Designing a minibinder against PtsJ

The target was the transcriptional regulatory protein PtsJ from Bacillales, possibly a single domain of it: MHIQLDENSDVQLYRQLANQIIMCIARGELKIGDALPSVRTIAHDLNINVNTVSKSYHELADRGVIELKQKAKAEIVIAHNFENSMEQLEEAMKPILAQAFANGIDKQTIEKTTKKMMKKWKLKDLHTNKSPMQEKILS

The starting design was a helical minibinder of 63 residues: PSEEEQKRQAFQVYRLFVRARQALARHGPDSAEFRYWISLFVVAERRYGDNEFFRRFKNRLLQ

The predicted pose of the binder on its target:
Amino acid sequence: MHIQLDENSDVQLYRQLANQIIMCIARGELKIGDALPSVRTIAHDLNINVNTVSKSYHELADRGVIELKQKAKAEIVIAHNFENSMEQLEEAMKPILAQAFANGIDKQTIEKTTKKMMKKWKLKDLHTNKSPMQEKILS
Amino acid sequence: PSEEEQKRQAFQVYRLFVRARQALARHGPDSAEFRYWISLFVVAERRYGDNEFFRRFKNRLLQ
């Protein structure tokens, strides 16, 4: 799990940590069902305040990325709302795309860059050998 | 995992199965909604598919 924080950034450390954990999931370094390290372990390893890590974990839980457990480590879970996820994606992309166009980056370049970035991400797996349950879905 | 955790995991996989079938029926195999639910189901099945309680659901569905 590779986490890099920048104390000179305009983005608060707890939000940086939350975003870095999401990036680990996208890269396949963390998987659905994996336990996250304890708040204390992360705080020690990154040399940051325990309360900052706790706040990051609560933000991740609020965003539906993890489930906090009383006597166990937090677990990475699946988001269960397609329409909400698509709405969040579209609203987040609008200002990024608008700025890219304003800076002279054309559509073809945006598409190529996006495909290159996602080549490293491992969440899509529809074209592997299908299980009997997958075949049942398609029937 | 405890018995309760296994049951919750199995139910999660089952819910994703149902949502993928519903999305396929409503929106077709090339839709973003179906791709979303089927991708989540594939991941969940690989992680939890050998769970005893999910096997019981699977056996009833595939009979």

The site combined the target's loops around I32 and I78, the helix carrying F82, and a helix near its C terminus bearing M133, I137 and L138. The binder laid its second helix across this surface, with support from its first and third. Every structure and binding effect described here was predicted by computation, not measured.

The first candidate carried R15→F, F17→D and F54→W, and was a poorer predicted binder than the start. No reliable pose emerged. Binder R15 had only grazed target H80, but F54 had rested on target M133, and F17 on M133, K136 and I137. Putting a charge in that largely oily patch was a plausible cost.

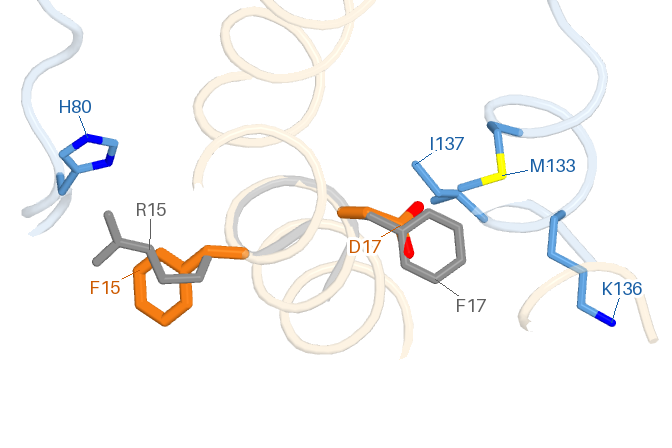
F17→D and R15→F laid onto the earlier pose near target H80, M133, K136 and I137, with old side chains gray, new ones orange and target residues blue. Only one of the repeated predictions is pictured each time, with dashes for its possible hydrogen bonds; the discussion ignores those that don't recur across predictions.

With R15→Q, S39→R and L40→N, predicted binding was stronger. In helix 2, the short S39 had hardly reached the target, whereas arginine lay against target L123 and hydrogen-bonded to its backbone. N40 touched target A79 where leucine had touched I78, and Q15 made no lasting contact. Arginine's reach may have helped, though it was not tested alone. This became the best design so far.

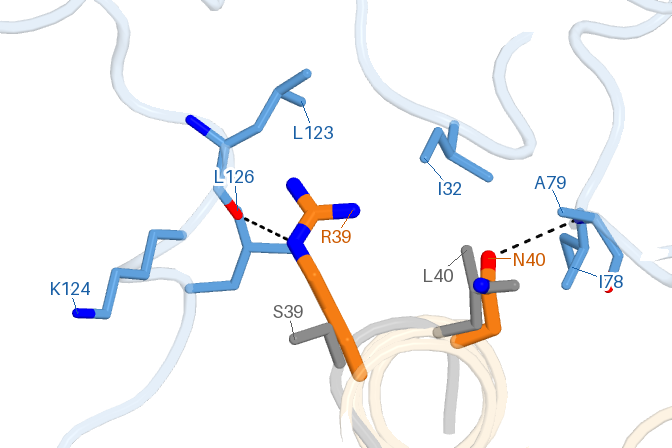
S39→R and L40→N beside target I78, A79, L123 and K124.

Next came R39→V, V43→T and E45→D, which gave a far poorer predicted binder with no dependable pose. Valine could not supply R39's side-chain hydrogen bond to target L123, threonine brought a hydroxyl to the nonpolar contact with I32, and aspartate shortened the side chain that had bonded to S131. Any of these could have hurt, and none was kept.

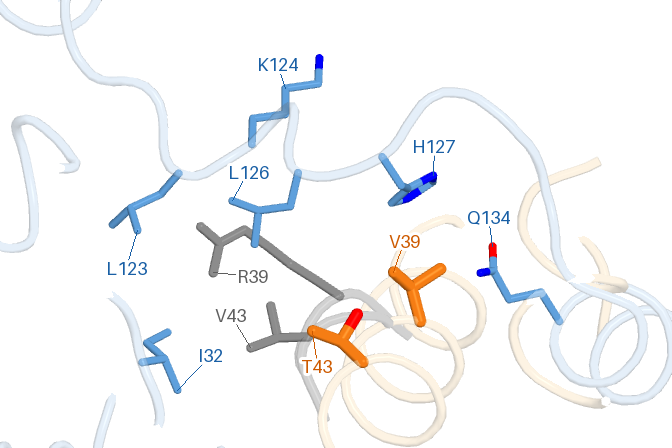
R39→V and V43→T laid onto the earlier pose near target I32, L123 and L126.

The pair Y36→F and I38→F made a better predicted binder. Position 36 gave up its hydrogen bonds to target N81 and S85, but still packed against N81, F82 and S85, and added H80. F38 spread from target I137 onto Q134 and L138. Broader packing apparently outweighed the lost bonds, and both edits were carried forward.

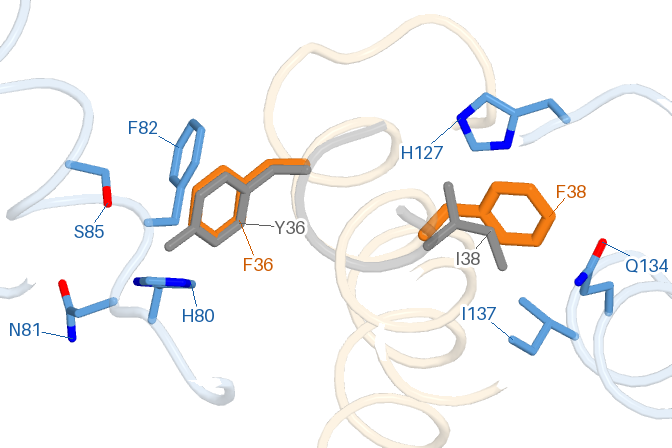
Y36→F and I38→F among target H80, N81, F82, S85, Q134 and I137.

When R8→K, E33→D, R47→Y and F54→L were made together, predicted binding was much weaker. Binder R8 and R47 had formed salt bridges with target E75 and D34, while E33 had leaned on F82 and F54 on M133. Tyrosine removed a charge and the other edits shortened or shrank side chains, but without a trustworthy pose the cause stayed open.

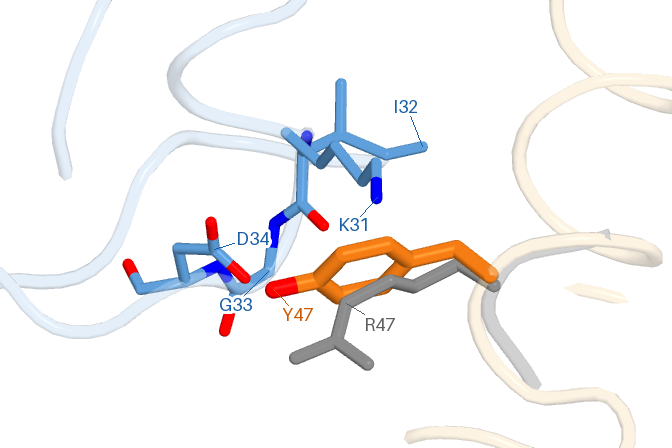
R47→Y laid onto the earlier pose beside target K31, I32, G33 and D34.

The candidate with E33→F, R46→Y and L61→A was a much poorer predicted binder than the best design so far. Its placement was uncertain. R46 had merely brushed target D125 and H127, so the trouble may have been a bulky ring beside target F82, or the trimming of L61, which had packed from helix 3 against M133.

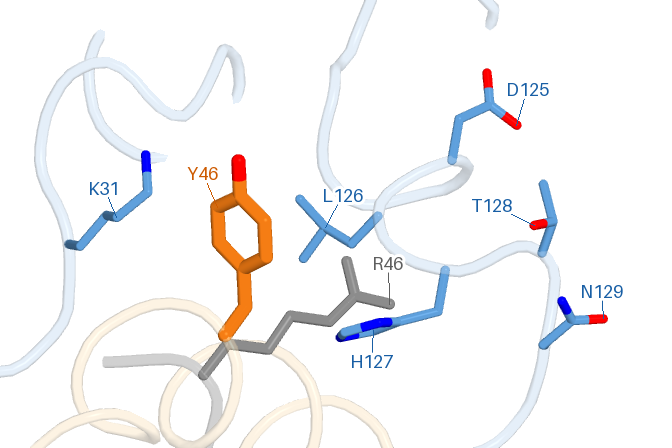
R46→Y near target D125, L126 and H127.

R39→K, V43→A and L61→I left predicted binding far weaker, with no settled pose. The original side chains had packed against target L123, I32 and M133, respectively. Lysine kept the charge and isoleucine the size, so shape may have mattered, or alanine may simply have been too small to cover I32.

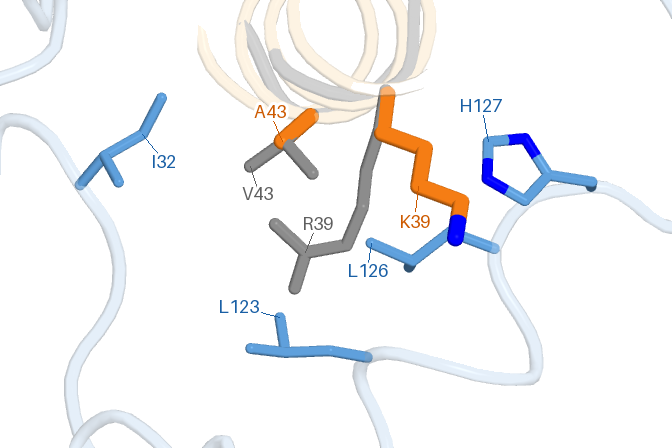
R39→K and V43→A laid onto the earlier pose near target I32, L123 and L126.

The single edit W37→Y produced a better predicted binder. Tryptophan had packed against target H80 and F82. Tyrosine packed against N81 and F82 and hydrogen-bonded to the backbone of F82, while binder L16 and R19 gained contacts with H80. The smaller ring with its hydroxyl seemed to suit the place where the target's loop entered a helix. Y37 joined the best design so far.

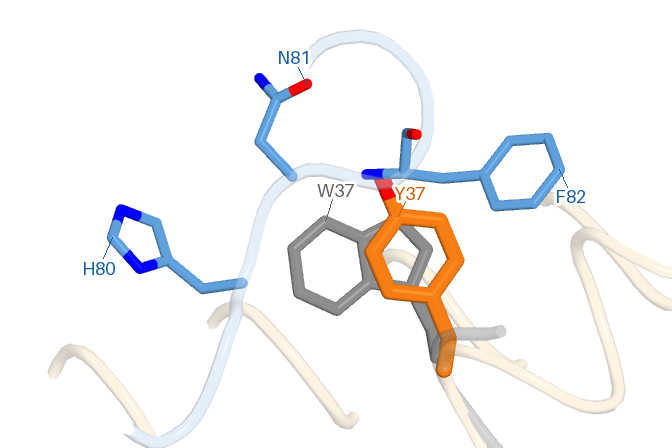
W37→Y beside target H80, N81 and F82.

Combining A20→F, F38→H and K58→D gave much weaker predicted binding. No convincing pose was found. Binder A20 and F38 had both touched target I137, where a new ring might have crowded the fit and histidine offered a more polar face. Aspartate also put a short, charged group where K58 had lain against target M133.

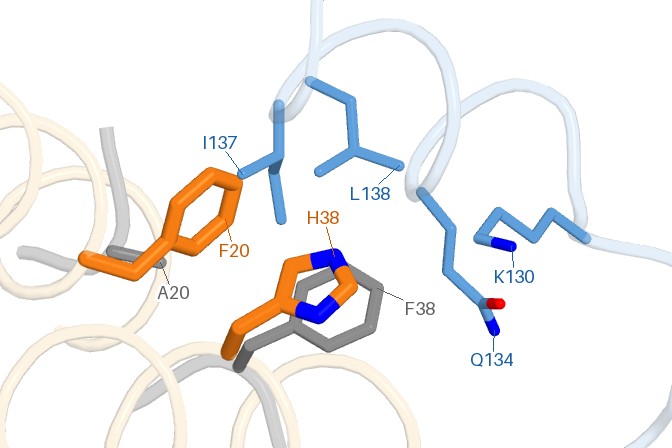
F38→H and A20→F laid onto the earlier pose near target Q134, I137 and L138.

With E5→K and E33→A, the design was a poorer predicted binder. In helix 1, E5 had formed a salt bridge with target K69, and lysine now set two positive charges close together. A33 still touched target F82, so repulsion was the more visible explanation, although the edits were not separated.

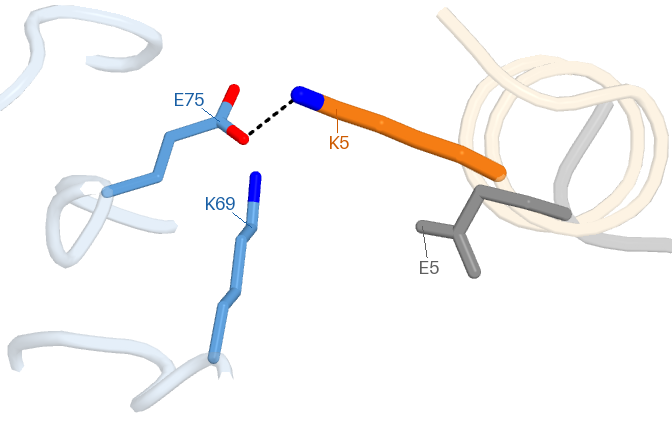
E5→K near target K69 and E75.

After E33→L, F38→Y, R39→A and V42→M, predicted binding was far weaker. A39 nearly lost touch with target L123, but L33 still met F82, Y38 met Q134, I137 and L138, and M42 met L126 and Q134. The lost packing or a hydroxyl in a nonpolar patch may have contributed, but the contacts hardly explained so large a drop.

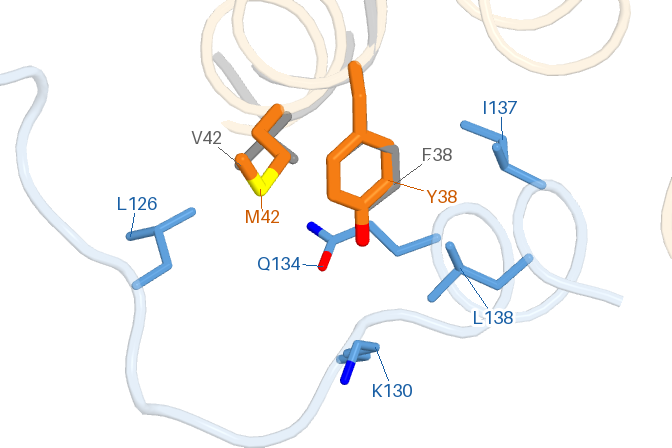
F38→Y and V42→M among target L126, Q134, I137 and L138.

V43→I with R47→A left predicted binding about the same. Isoleucine touched target I32 and I78, as valine had. Alanine gave up R47's salt bridge to target E75 and its hydrogen bond to the G33 backbone, and rested on I32, while binder Q9 picked up a bond to E75. Gains and losses may have balanced, and the best design so far stayed unchanged.

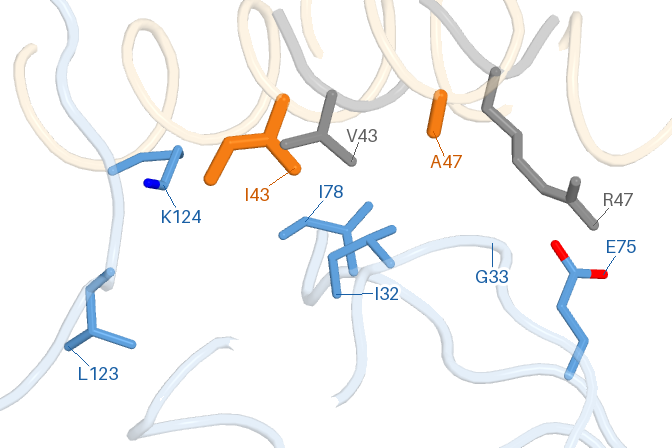
V43→I and R47→A near target I32, G33, E75 and I78.

The set R19→Q, Y37→W, N40→Q and V43→I made a far poorer predicted binder. It could not be placed reliably. The edits replaced R19 and Y37, which had bonded to the target backbone at H80 and F82, and enlarged side chains facing I78. Tryptophan had already compared unfavorably with tyrosine at 37, so it probably bore some of the cost.

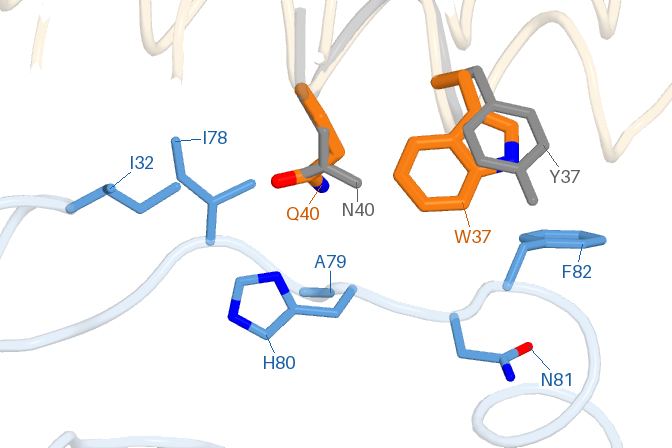
Y37→W and N40→Q near target I78, A79, H80, N81 and F82.

With R19→G, R46→E and N59→R, predicted binding was essentially unchanged. Glycine lost the hydrogen bond to target H80, position 46 traded a salt bridge with target D34 for one with K124, and position 59 stayed clear of the target. R19's bond thus looked dispensable, and position 46 seemed able to find a partner with either charge. These edits were not kept.

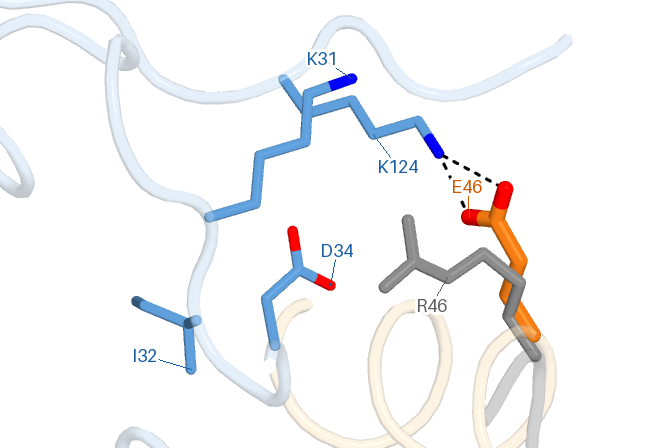
R46→E near target K31, I32, D34 and K124.

Q12→L, Q22→R, L24→K and F54→Y together yielded stronger predicted binding. Q12 had made no lasting contact, but leucine packed against target I78 and H80. K24 exchanged packing on L138 for hydrogen bonds to the backbone of target I137, L138 and S139, a natural role for an amine near the exposed carbonyls at a helix end. Y54 still met M133, and R22 stayed off the target. L12 and K24 were the likeliest contributors, and all four edits went forward.

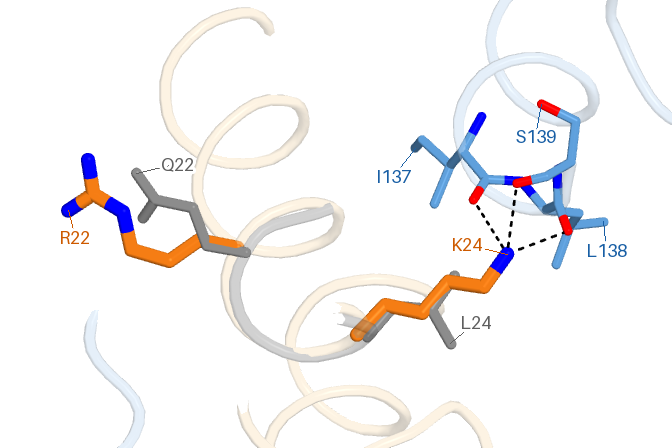
L24→K and Q22→R shown with target I137, L138 and S139.

The candidate carrying V43→I, R47→A and K58→A was a better predicted binder. I43 now reached target L123 and L126 as well as I32 and I78. A47 shed arginine's polar contacts but stayed against G33, neighboring binder R46 engaged target K31 and the I32 backbone, and A58 still touched M133. The first two edits had earlier been neutral as a pair, so the gain may have depended on A58 or on the edits adopted in between. This became the best design so far.

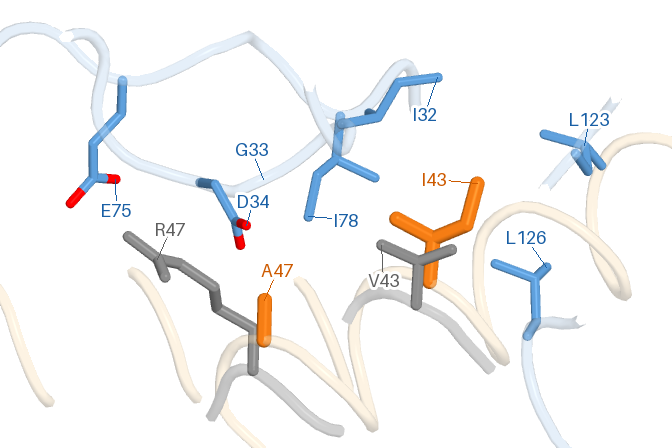
V43→I and R47→A among target I32, G33, I78, L123 and L126.

R8→G, R21→K and E45→N led to weaker predicted binding. Glycine removed a salt bridge to target E67, and it also tends to loosen helices. N45 kept the hydrogen bond to target S131 but lost the one to Q134, while K21 packed on I137 as before. Either lost polar contact might have accounted for the decline.

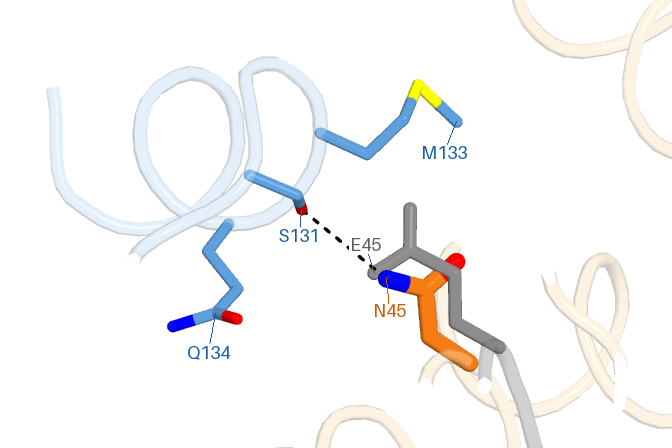
E45→N beside target S131, M133 and Q134.

With E5→D, Q15→N and R39→L came a poorer predicted binder. The shorter D5 scarcely reached target K69 and lost the salt bridge, suggesting that length mattered as well as charge. L39 still packed against target L123, and N15 lost only a glancing contact with H80.

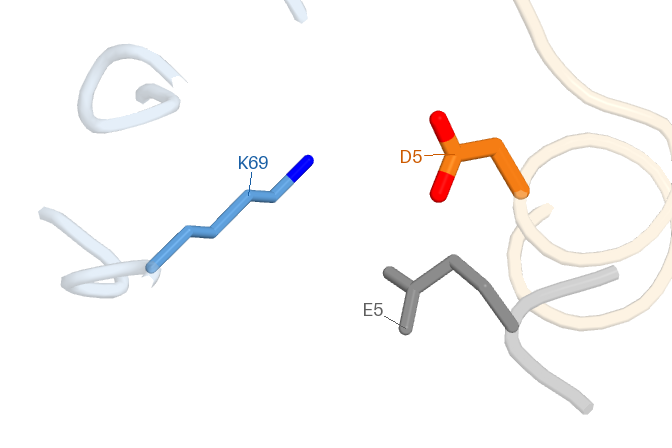
E5→D near target K69.

For R21→K, Y37→W, F38→L and I43→E, predicted binding was far weaker. K21 still touched target I137, but W37 lacked the bond to the F82 backbone, and L38 lost Q134 and L138, keeping only I137. E43 held only I32, letting go of I78, L123 and L126. A charge in that hydrophobic cluster was probably costly, on top of the other losses.

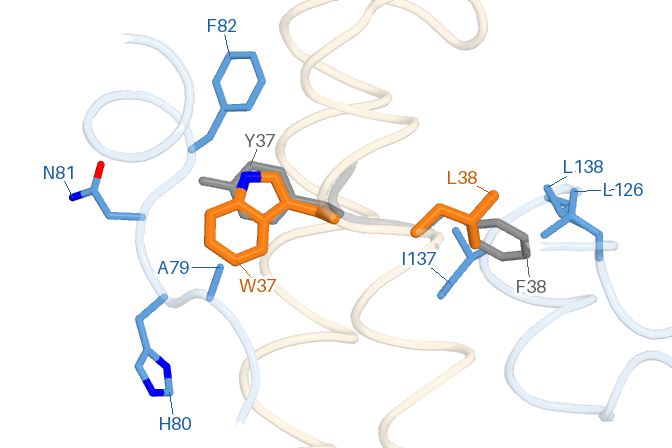
Y37→W and F38→L near target H80, N81, F82, I137 and L138.

The best design overall was the one completed by V43→I, R47→A and K58→A. It was a far better predicted binder than the start, with a confidently modelled interface, and its sequence was: PSEEEQKRQAFLVYQLFVRARRAKARHGPDSAEFRFYFRNFVIAERAYGDNEFYRRFANRLLQ

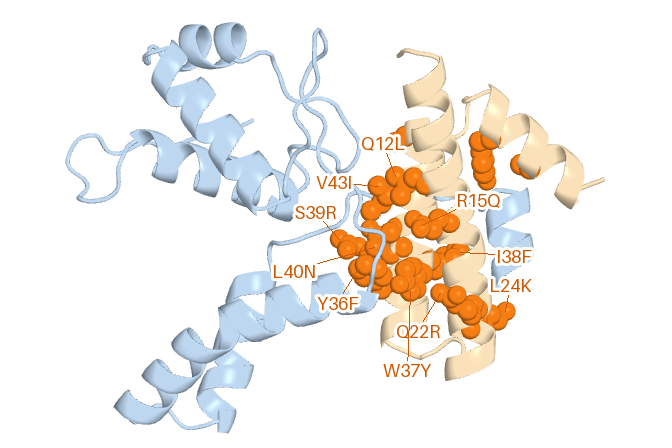
The final complex, with the target pale blue, the binder pale orange and side chains that differ from the start as orange spheres.

Against PtsJ, the predictions favored an interface carried by helix 2. It used F36 and Y37 around target F82, F38 and F41 against Q134 and I137, a long arginine at 39 on L123, and isoleucine at 43 among I32, I78, L123 and L126. Helix 1 added leucine at 12 by I78 and H80, and F17 against M133 and I137, while nonpolar residues of helix 3 also covered M133. Around the rim, the favored side chains were long enough to reach polar partners: E5 for target K69, R8 for E67, K24 for the C-terminal backbone and E45 for S131 and Q134.

The predictions argued against tryptophan at 37, smaller or more polar side chains at 38 and 43, an acid at 17, and shortening or reversing the charge of E5. Every candidate that replaced E33 or R39 was also a poorer predicted binder. Only the preference for tyrosine at 37 came from an edit made alone, so the rest remained inferences from edits made in groups.